# A nanobody against a DUF1540 domain-containing protein

The surface covered by this nanobody belongs to a DUF1540 domain-containing protein from Mobiluncus mulieris. It consists mostly of loops, with a small contribution from strand residues, and mixes aromatic, aliphatic and charged side chains.

Target sequence: MTTQPVVSNCALLDCSYNHDGCQAIAMNMGVKGCTTFIALPQIGGRSVAGAVGACQKADCTFNENLECQAEAVKVGGKDGECLTYHKAA

Starting nanobody: QVQLQESGGGLVQAGGSLRLSCAASGSSFSIYSEDWDRQAPGKQRELVATIKDDGTTYYADSVKGRFTISRDNAKNTVYLQMNSLKPEDTAVYYCNAQVRLYDGKYRLYWGQGTQVTVSS

Predicted starting complex, target first:
């Protein structure tokens, strides 16, 4: 359970899961960015650091079978992009 | 196995400039990306800039146009040139790197941080 990459930063401060860091248990990284983003007044998540559940960026060096192998990922930009993304050779 | 050491922080007046350095050392490793984060007291740690091994860069909107990240591969050192500094840039700045170790595992390494203080 604790072997998933943690989300070490997320710049989307209006996300319901982002309060003192991302707290989404298993976020999905879509092709353009995080698809777990929710902008509601409710507080989302649990009292643990957020983690990556799945990643659709299949050409990323860190992606194996749609699972991220990095130790941590950083999420930013206006679309919640994966800033850790590294195009495989 | 990988050690990162920041330097170049200090006190500067608003409008001034600083250059931070992050020197990497250790066993054989492959660095995929190097980042600068910052954290002000009582605030969330914020990604400031990233540089990947292919030279691709990212900057947070709050620093875009003022900060420049670069790398000297011969010295295994990453630089953050910070121009037009504002009091809002006051924070501890941390370098960090995502690497592949000899055992094939990916690890994120952090430096100890260097203080940057911008007075008005």
């Amino acid at each position: 359970m604790t072997t998933q990459p943690v989300v070490s930063n997320c710049a989307l401060l209006d996300c319901s899961y982002n309060h003192d860091g991302c707290q989404a248990i298993a976020m999905n990284m879509g092709v353009k960015g995080c698809t777990t983003f929710i902008a509601l007044p409710q507080i989302g998540g649990r009292s643990v650091a957020g983690a990556v559940g799945a990643c659709q960026k299949a050409d990323c060096t860190f992606n194996e079978n749609l699972e991220c192998q990095a130790e941590a990922v950083k999420v930013g930009g206006k679309d919640g992009e994966c800033l850790t993304y590294h195009k495989a050779a | 196995q990988v050690q990162l050491q920041e330097s170049g922080g200090g006190l500067v007046q608003a409008g001034g400039s600083l250059r931070l350095s992050c020197a990497a050392s250790g066993s054989s490793f492959s660095i995929y990306s190097e980042d600068w984060d910052r954290q002000a007291p009582g605030k969330q740690r914020e990604l400031v800039a990233t540089i990947k091994d292919d030279g691709t860069t990212y900057y947070a909107d709050s620093v875009k146009g003022r900060f420049t990240i670069s790398r000297d591969n011969a010295k295994n050192t990453v630089y953050l040139q910070m121009n037009s500094l504002k009091p809002e840039d006051t924070a501890v700045y941390y370098c960090n790197a995502q690497v592949r170790l000899y055992d094939g595992k990916y690890r994120l390494y952090w430096g100890q941080g260097t203080q940057v203080t911008v007075s008005s």

All structures and binding outcomes here are computed rather than measured. Residues are numbered sequentially along each chain, without an antibody numbering scheme. Each step mutates the incumbent, the best design so far, so mutated positions always belong to the binder.

## The loops around target F62 and H86

Step 1 changes Q to G at position 98 and R to S at position 107, both in CDR3. Q98 lies against target F62 and A70 and hydrogen-bonds to the backbone of E71 and A72, while R107 grazes target E71. The variant shows greatly reduced predicted binding and cannot be placed reliably. Losing the glutamine's contacts is a plausible cause, although the mutations are not separated.

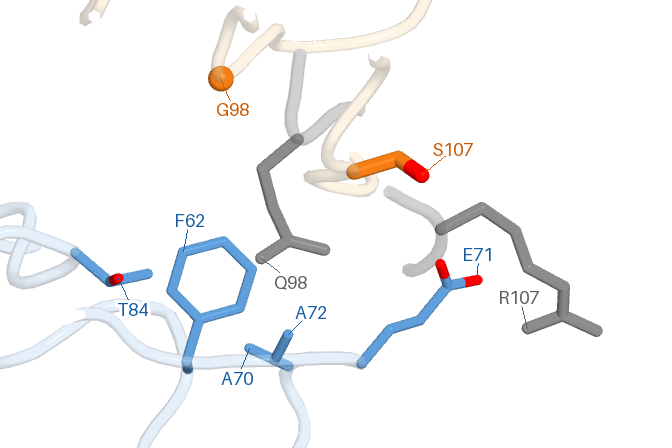
Q to G at position 98 and R to S at position 107, with old side chains gray, new ones orange, and target residues including F62, A70 and E71 blue. Throughout, dashed lines are the polar contacts of just the one model drawn; the description keeps to bonds found in a majority of the models.

Step 2 changes D to N at position 53 in CDR2 and Y to M at position 106 in CDR3. D53 touches and hydrogen-bonds to target H86, and Y106 covers target F62 and Q69. The expected effect is much weaker binding. No dependable complex emerges to show whether the lost charge or the lost ring matters more.

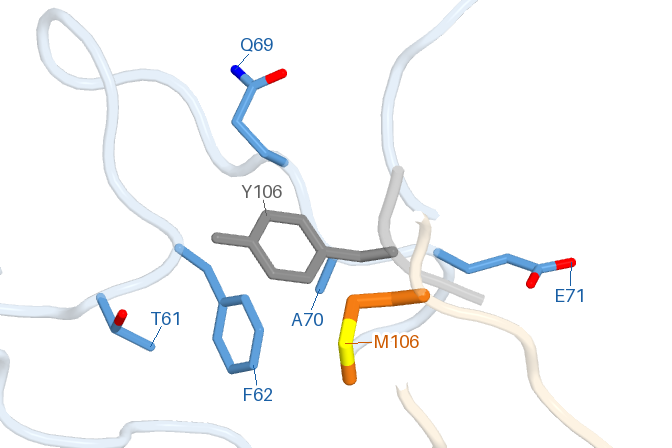
Y to M at position 106, near target F62 and Q69.

Step 3 changes Y to V at position 32 in CDR1 and R to W at position 107. Y32 rests on target T61, F62 and H86, whereas R107 only brushes E71. Against the incumbent, the variant loses heavily on predicted affinity. Its placement is uncertain, but valine may be too short to replace the ring.

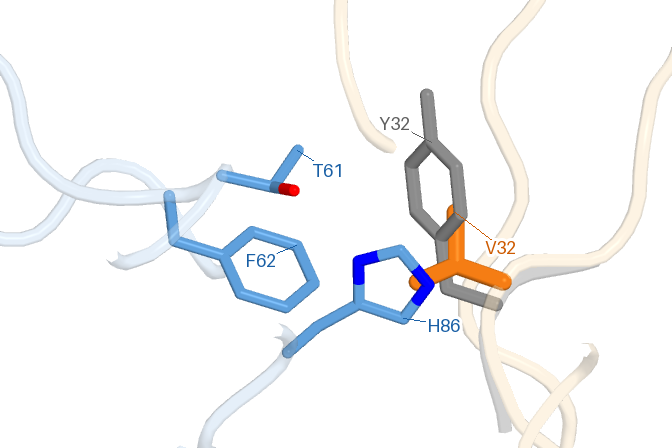
Y to V at position 32, near target T61, F62 and H86.

## From target H86 to K74 and L83

Step 4 changes D to S at position 53 and N to I at position 96 in CDR3. The original residues hydrogen-bond to target H86 and K74, respectively. The variant shows reduced predicted binding. S53 keeps a bond to H86, but I96 scarcely reaches K74, suggesting that the lysine benefits from a polar partner here.

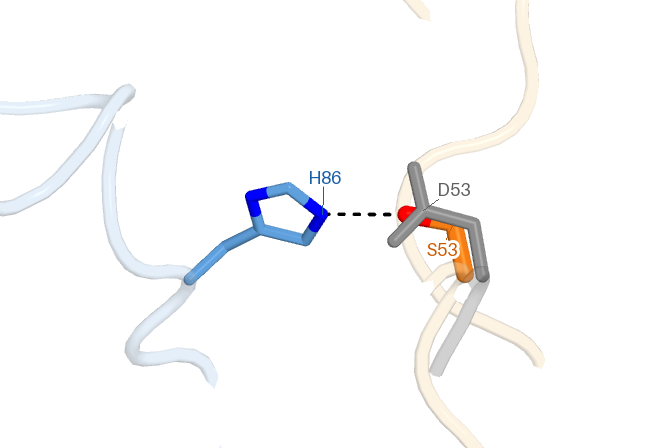
D to S at position 53, beside target H86.

Step 5 changes Y to F at position 32, D to N at position 53 and Y to F at position 58 in CDR2. Y32 meets target T61, F62 and H86, D53 bonds to H86, and Y58 leans on L83. Binding is expected to become much weaker. Each mutation is conservative, and without a reliable structure the loss remains unexplained.

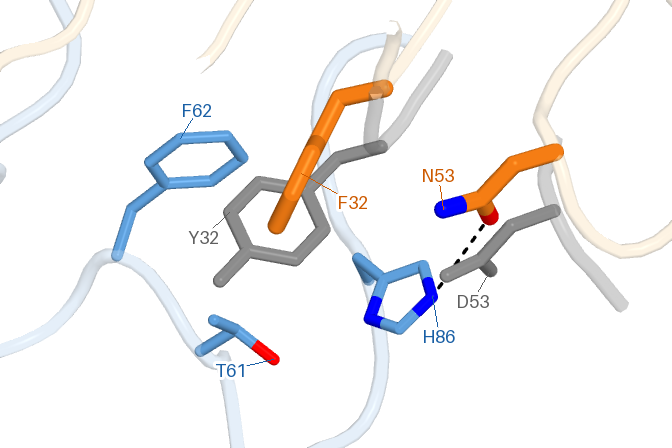
Y to F at position 32 and D to N at position 53, near target T61, F62 and H86.

Step 6 changes Y to M at position 58, against target L83, and R to Y at position 107, at the edge of target E71. The variant loses to the incumbent by a wide margin in predicted affinity. The modelled arrangement is too uncertain to implicate either mutation.

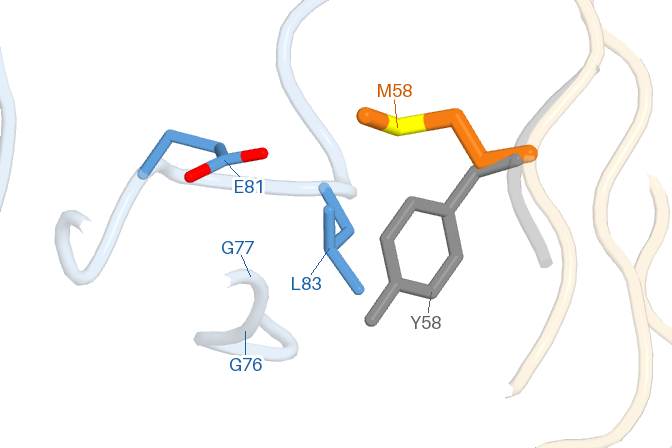
Y to M at position 58, near target G76, G77 and L83.

Step 7 changes S to R at position 30, Y to F at position 32 and L to D at position 101. S30 in CDR1 and L101 in CDR3 make no persistent contact, while Y32 lies on target T61, F62 and H86. The variant shows improved predicted binding and replaces the starting design as the incumbent. F32 keeps the same partners, so the hydroxyl appears dispensable. R30 only grazes target H86 and D101 finds no steady partner, leaving the gain unexplained by contacts.

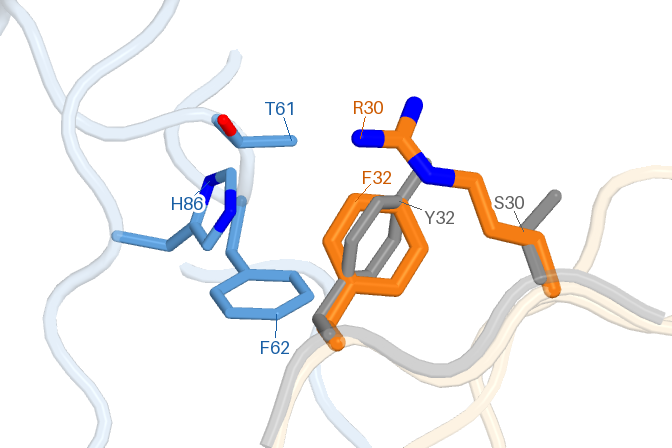
Y to F at position 32 and S to R at position 30, near target T61, F62 and H86.

Step 8 changes S to G at position 28 and D to Y at position 35, both in CDR1. S28 has no lasting contact, whereas D35 lies against target K74 and forms a salt bridge with it. The expected effect is stronger binding, and both mutations are carried forward. G28 still has no steady contact, but Y35 rests on K74 and hydrogen-bonds to target T84. Binder D37 retains its own salt bridge to K74, which may make it affordable to trade the other charge for a ring and a hydroxyl.

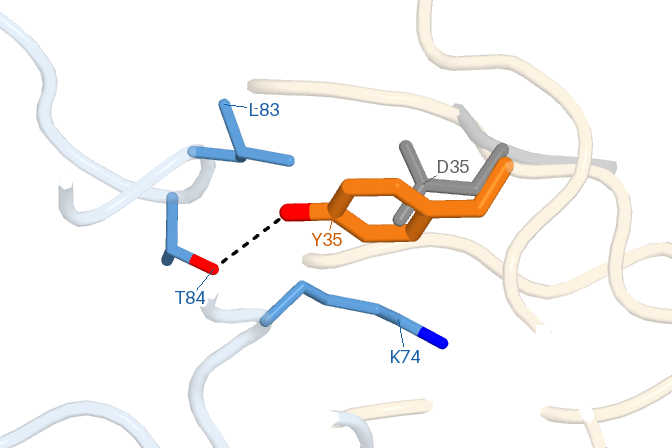
D to Y at position 35, near target K74, L83 and T84.

## The CDRs across target F62, K74 and L83

Step 9 changes F to H at position 32, Y to W at position 35 and R to K at position 107. F32 covers target T61, F62 and H86, Y35 engages K74 and T84, and R107 brushes E71. Against the incumbent, the variant loses heavily on predicted affinity and has no well-defined placement. Histidine may be too polar, or tryptophan too bulky.

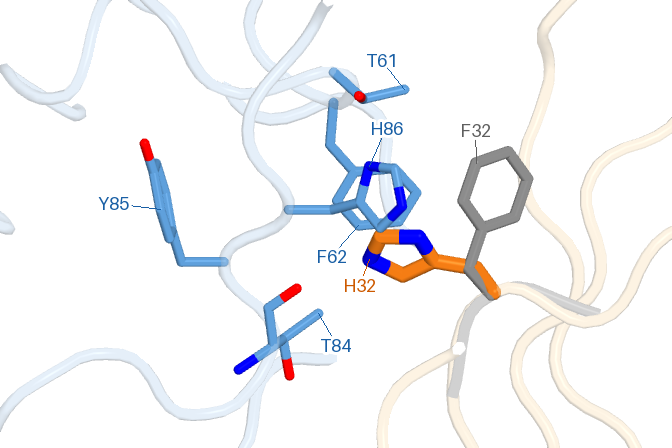
F to H at position 32, laid onto the earlier design's pose near target T61, F62 and H86.

Step 10 changes Y to T at position 35 and Y to H at position 106. Y35 contacts target K74 and T84, while Y106 covers target F62 and Q69 and shares a backbone hydrogen bond with E71. The variant shows reduced predicted binding. Both replacements keep their packing partners, but their bonds to T84 and E71 disappear, which may outweigh new contacts from binder Y58 to target G76 and G77.

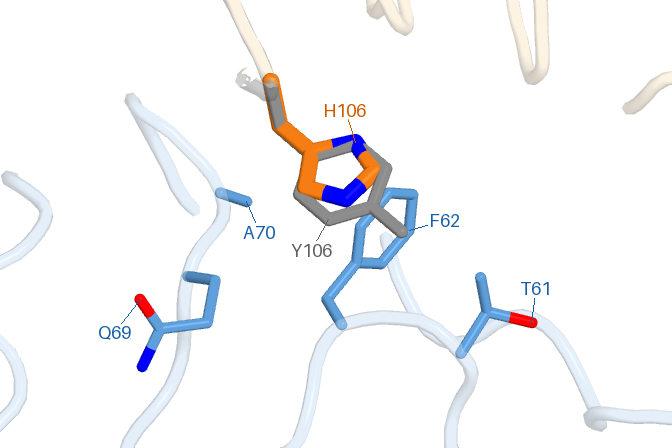
Y to H at position 106, near target F62 and Q69.

Step 11 changes D to P at position 53, Y to V at position 58 and R to K at position 107. The old residues respectively bond to target H86, lean on L83 and graze E71. Binding is expected to be neither appreciably stronger nor weaker, and the incumbent stays. P53 touches H86 without a hydrogen bond, V58 still meets L83, and K107 remains marginal. These positions seem to allow some variation, perhaps helped by a new bond from binder Y35 to the target backbone at L83.

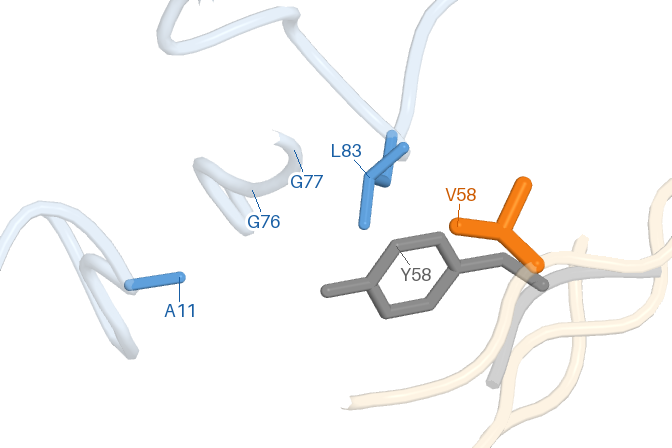
Y to V at position 58, near target G76, G77 and L83.

## CDR3 and its neighbours along target Q69 to K74

Step 12 changes Y to T at position 106 and L to A at position 108. Y106 lies over target F62 and Q69, and both residues bond through their backbones to target E71. The variant falls far behind the incumbent in predicted affinity. A108 keeps its bond, whereas T106 touches F62 and A70 but loses Q69 and the E71 bond, making position 106 the likelier cause.

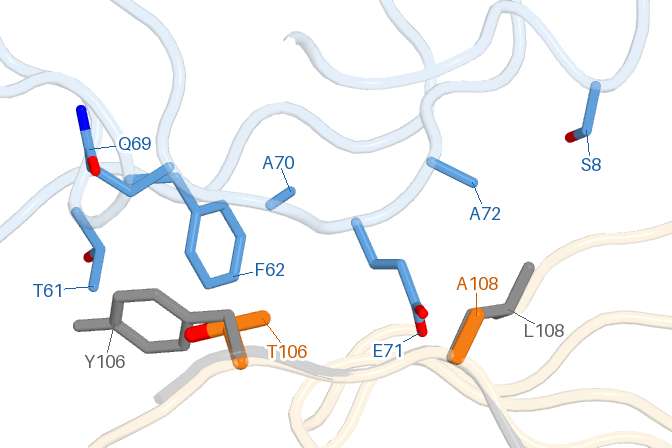
Y to T at position 106 and L to A at position 108, near target F62, Q69, A70 and E71.

Step 13 changes Y to V at position 35, which contacts target K74 and T84, and Q to S at position 98, which rests on target F62. The variant shows greatly reduced predicted binding. No trustworthy complex is obtained, but shortening both side chains may leave the interface poorly filled.

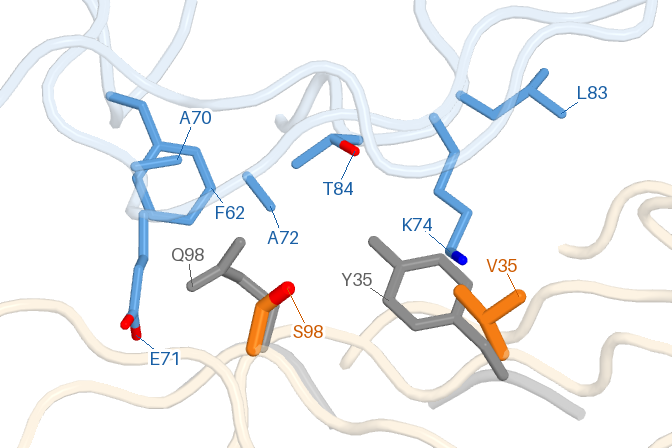
Q to S at position 98 and Y to V at position 35, near target F62, K74 and T84.

Step 14 changes R to S at position 30 and Y to K at position 106. R30 skims target H86, and Y106 engages F62, Q69 and E71. The expected effect is weaker binding. S30 has no steady partner and K106 retains only F62, suggesting that a flexible, charged chain covers this patch less well.

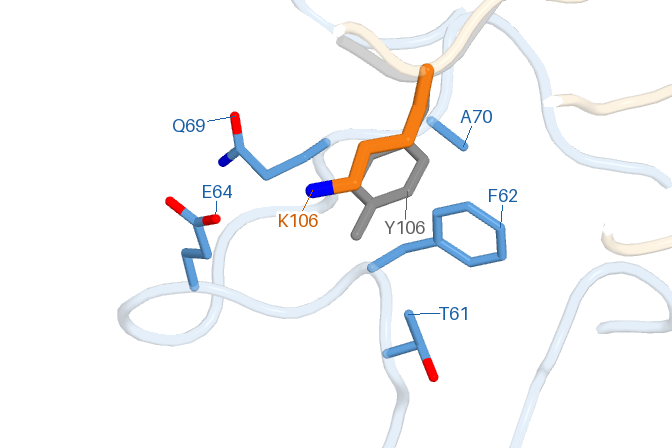
Y to K at position 106, near target F62, E64 and Q69.

Step 15 changes F to N at position 32, Y to S at position 35 and Y to I at position 106. Between them, these rings contact target T61, F62, Q69, K74, T84 and H86. The variant loses heavily to the incumbent on predicted affinity. I106 preserves the tyrosine's contacts and adds target A70, while N32 loses T61 and S35 loses the T84 bond, so the damage probably lies in CDR1.

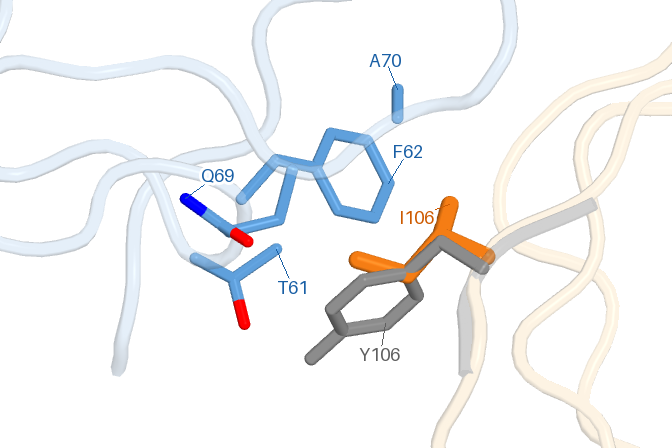
Y to I at position 106, near target F62, Q69 and A70.

Step 16 changes N to S at position 96 and Y to N at position 106. N96 bonds to target K74, and Y106 contacts F62, Q69 and E71. The variant shows reduced predicted binding. S96 hardly reaches K74, and N106 keeps its packing but bonds to the backbone of Q69 instead of E71. As in step 4, losing the bond to the lysine may contribute.

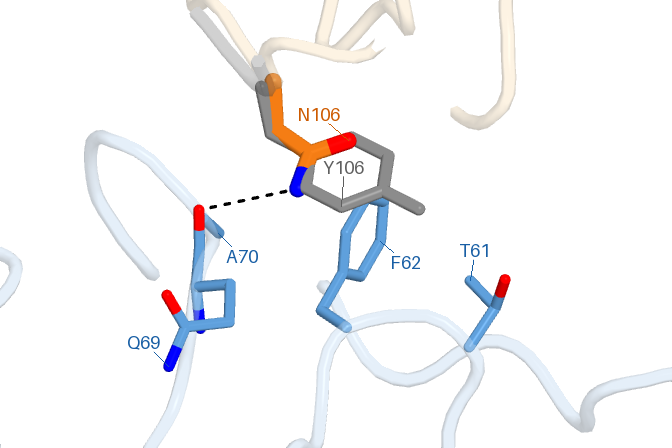
Y to N at position 106, near target F62 and Q69.

Step 17 changes T to V at position 50 in CDR2 and Y to L at position 106. T50 grazes target L83, while Y106 meets F62, Q69 and E71. Binding is expected to stay about the same, and the incumbent is retained. V50 remains peripheral, and L106 keeps the packing and backbone bond while adding target A70. A sizeable hydrophobic side chain can apparently stand in for the ring.

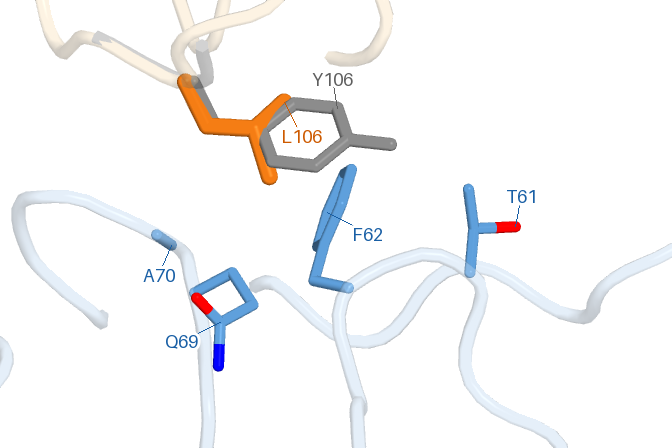
Y to L at position 106, near target F62, Q69 and A70.

Step 18 changes R to G at position 107, which brushes target E71, and L to E at position 108, whose backbone bonds to it. The variant trails the incumbent badly in predicted affinity. E108 keeps that bond and touches target A72, but binder Y106 loses its backbone bond to E71 and binder R45 loses a bond to target S8. Glycine may loosen the loop, and glutamate may be repelled by E71.

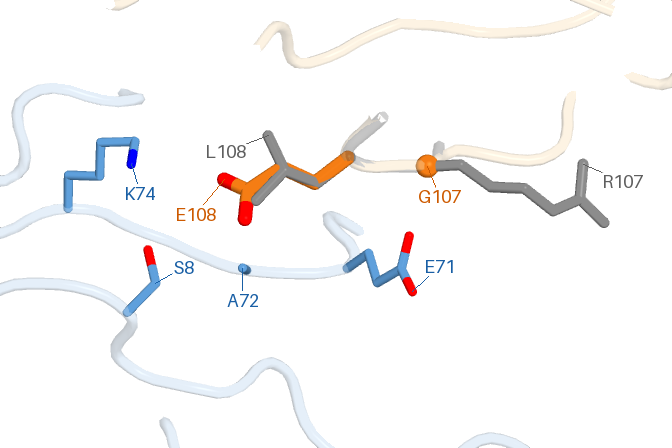
L to E at position 108 and R to G at position 107, near target S8, E71 and A72.

## The complex as a whole

The best design is the step 8 variant, predicted to bind far better than the start, with a confidently modelled interface. It carries S to G at position 28, S to R at position 30, Y to F at position 32, D to Y at position 35 and L to D at position 101.

Final nanobody: QVQLQESGGGLVQAGGSLRLSCAASGSGFRIFSEYWDRQAPGKQRELVATIKDDGTTYYADSVKGRFTISRDNAKNTVYLQMNSLKPEDTAVYYCNAQVRDYDGKYRLYWGQGTQVTVSS

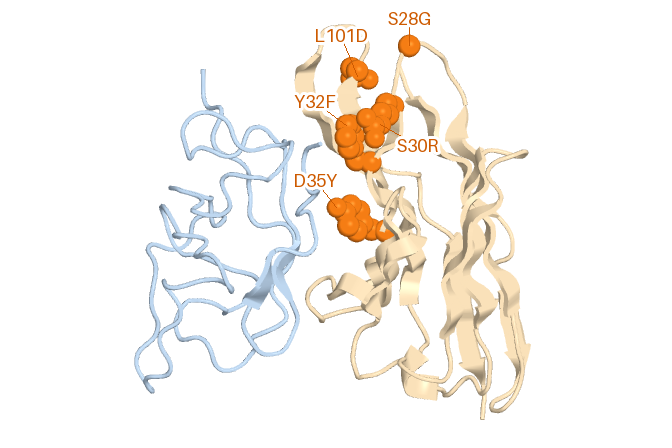
The whole final complex, with the target pale blue, the binder pale orange, and side chains that differ from the start as orange spheres.

Because every step combines mutations, preferences at single positions are inferences. Around target F62, the predictions favor an aromatic ring such as phenylalanine at binder position 32, glutamine at 98, and tyrosine or leucine at 106, with the backbones of 106 and 108 bonded to target E71. Around target K74, they favor tyrosine at 35, which also reaches T84, and a hydrogen-bonding asparagine at 96. The binder's framework residues D37, Q44, R45 and L47 extend the interface from target K74 to S8, N9, D20 and G21, although alternatives there are untested.

Binder positions 50, 53, 58 and 107 tolerate particular replacements, but even conservative changes at 53 and 58 appear in much weaker predicted binders. The predictions disfavor small side chains at 32, 35 and 98, short polar or charged ones at 106, loss of the hydrogen bond from 96, and glycine at 107 combined with an acid at 108.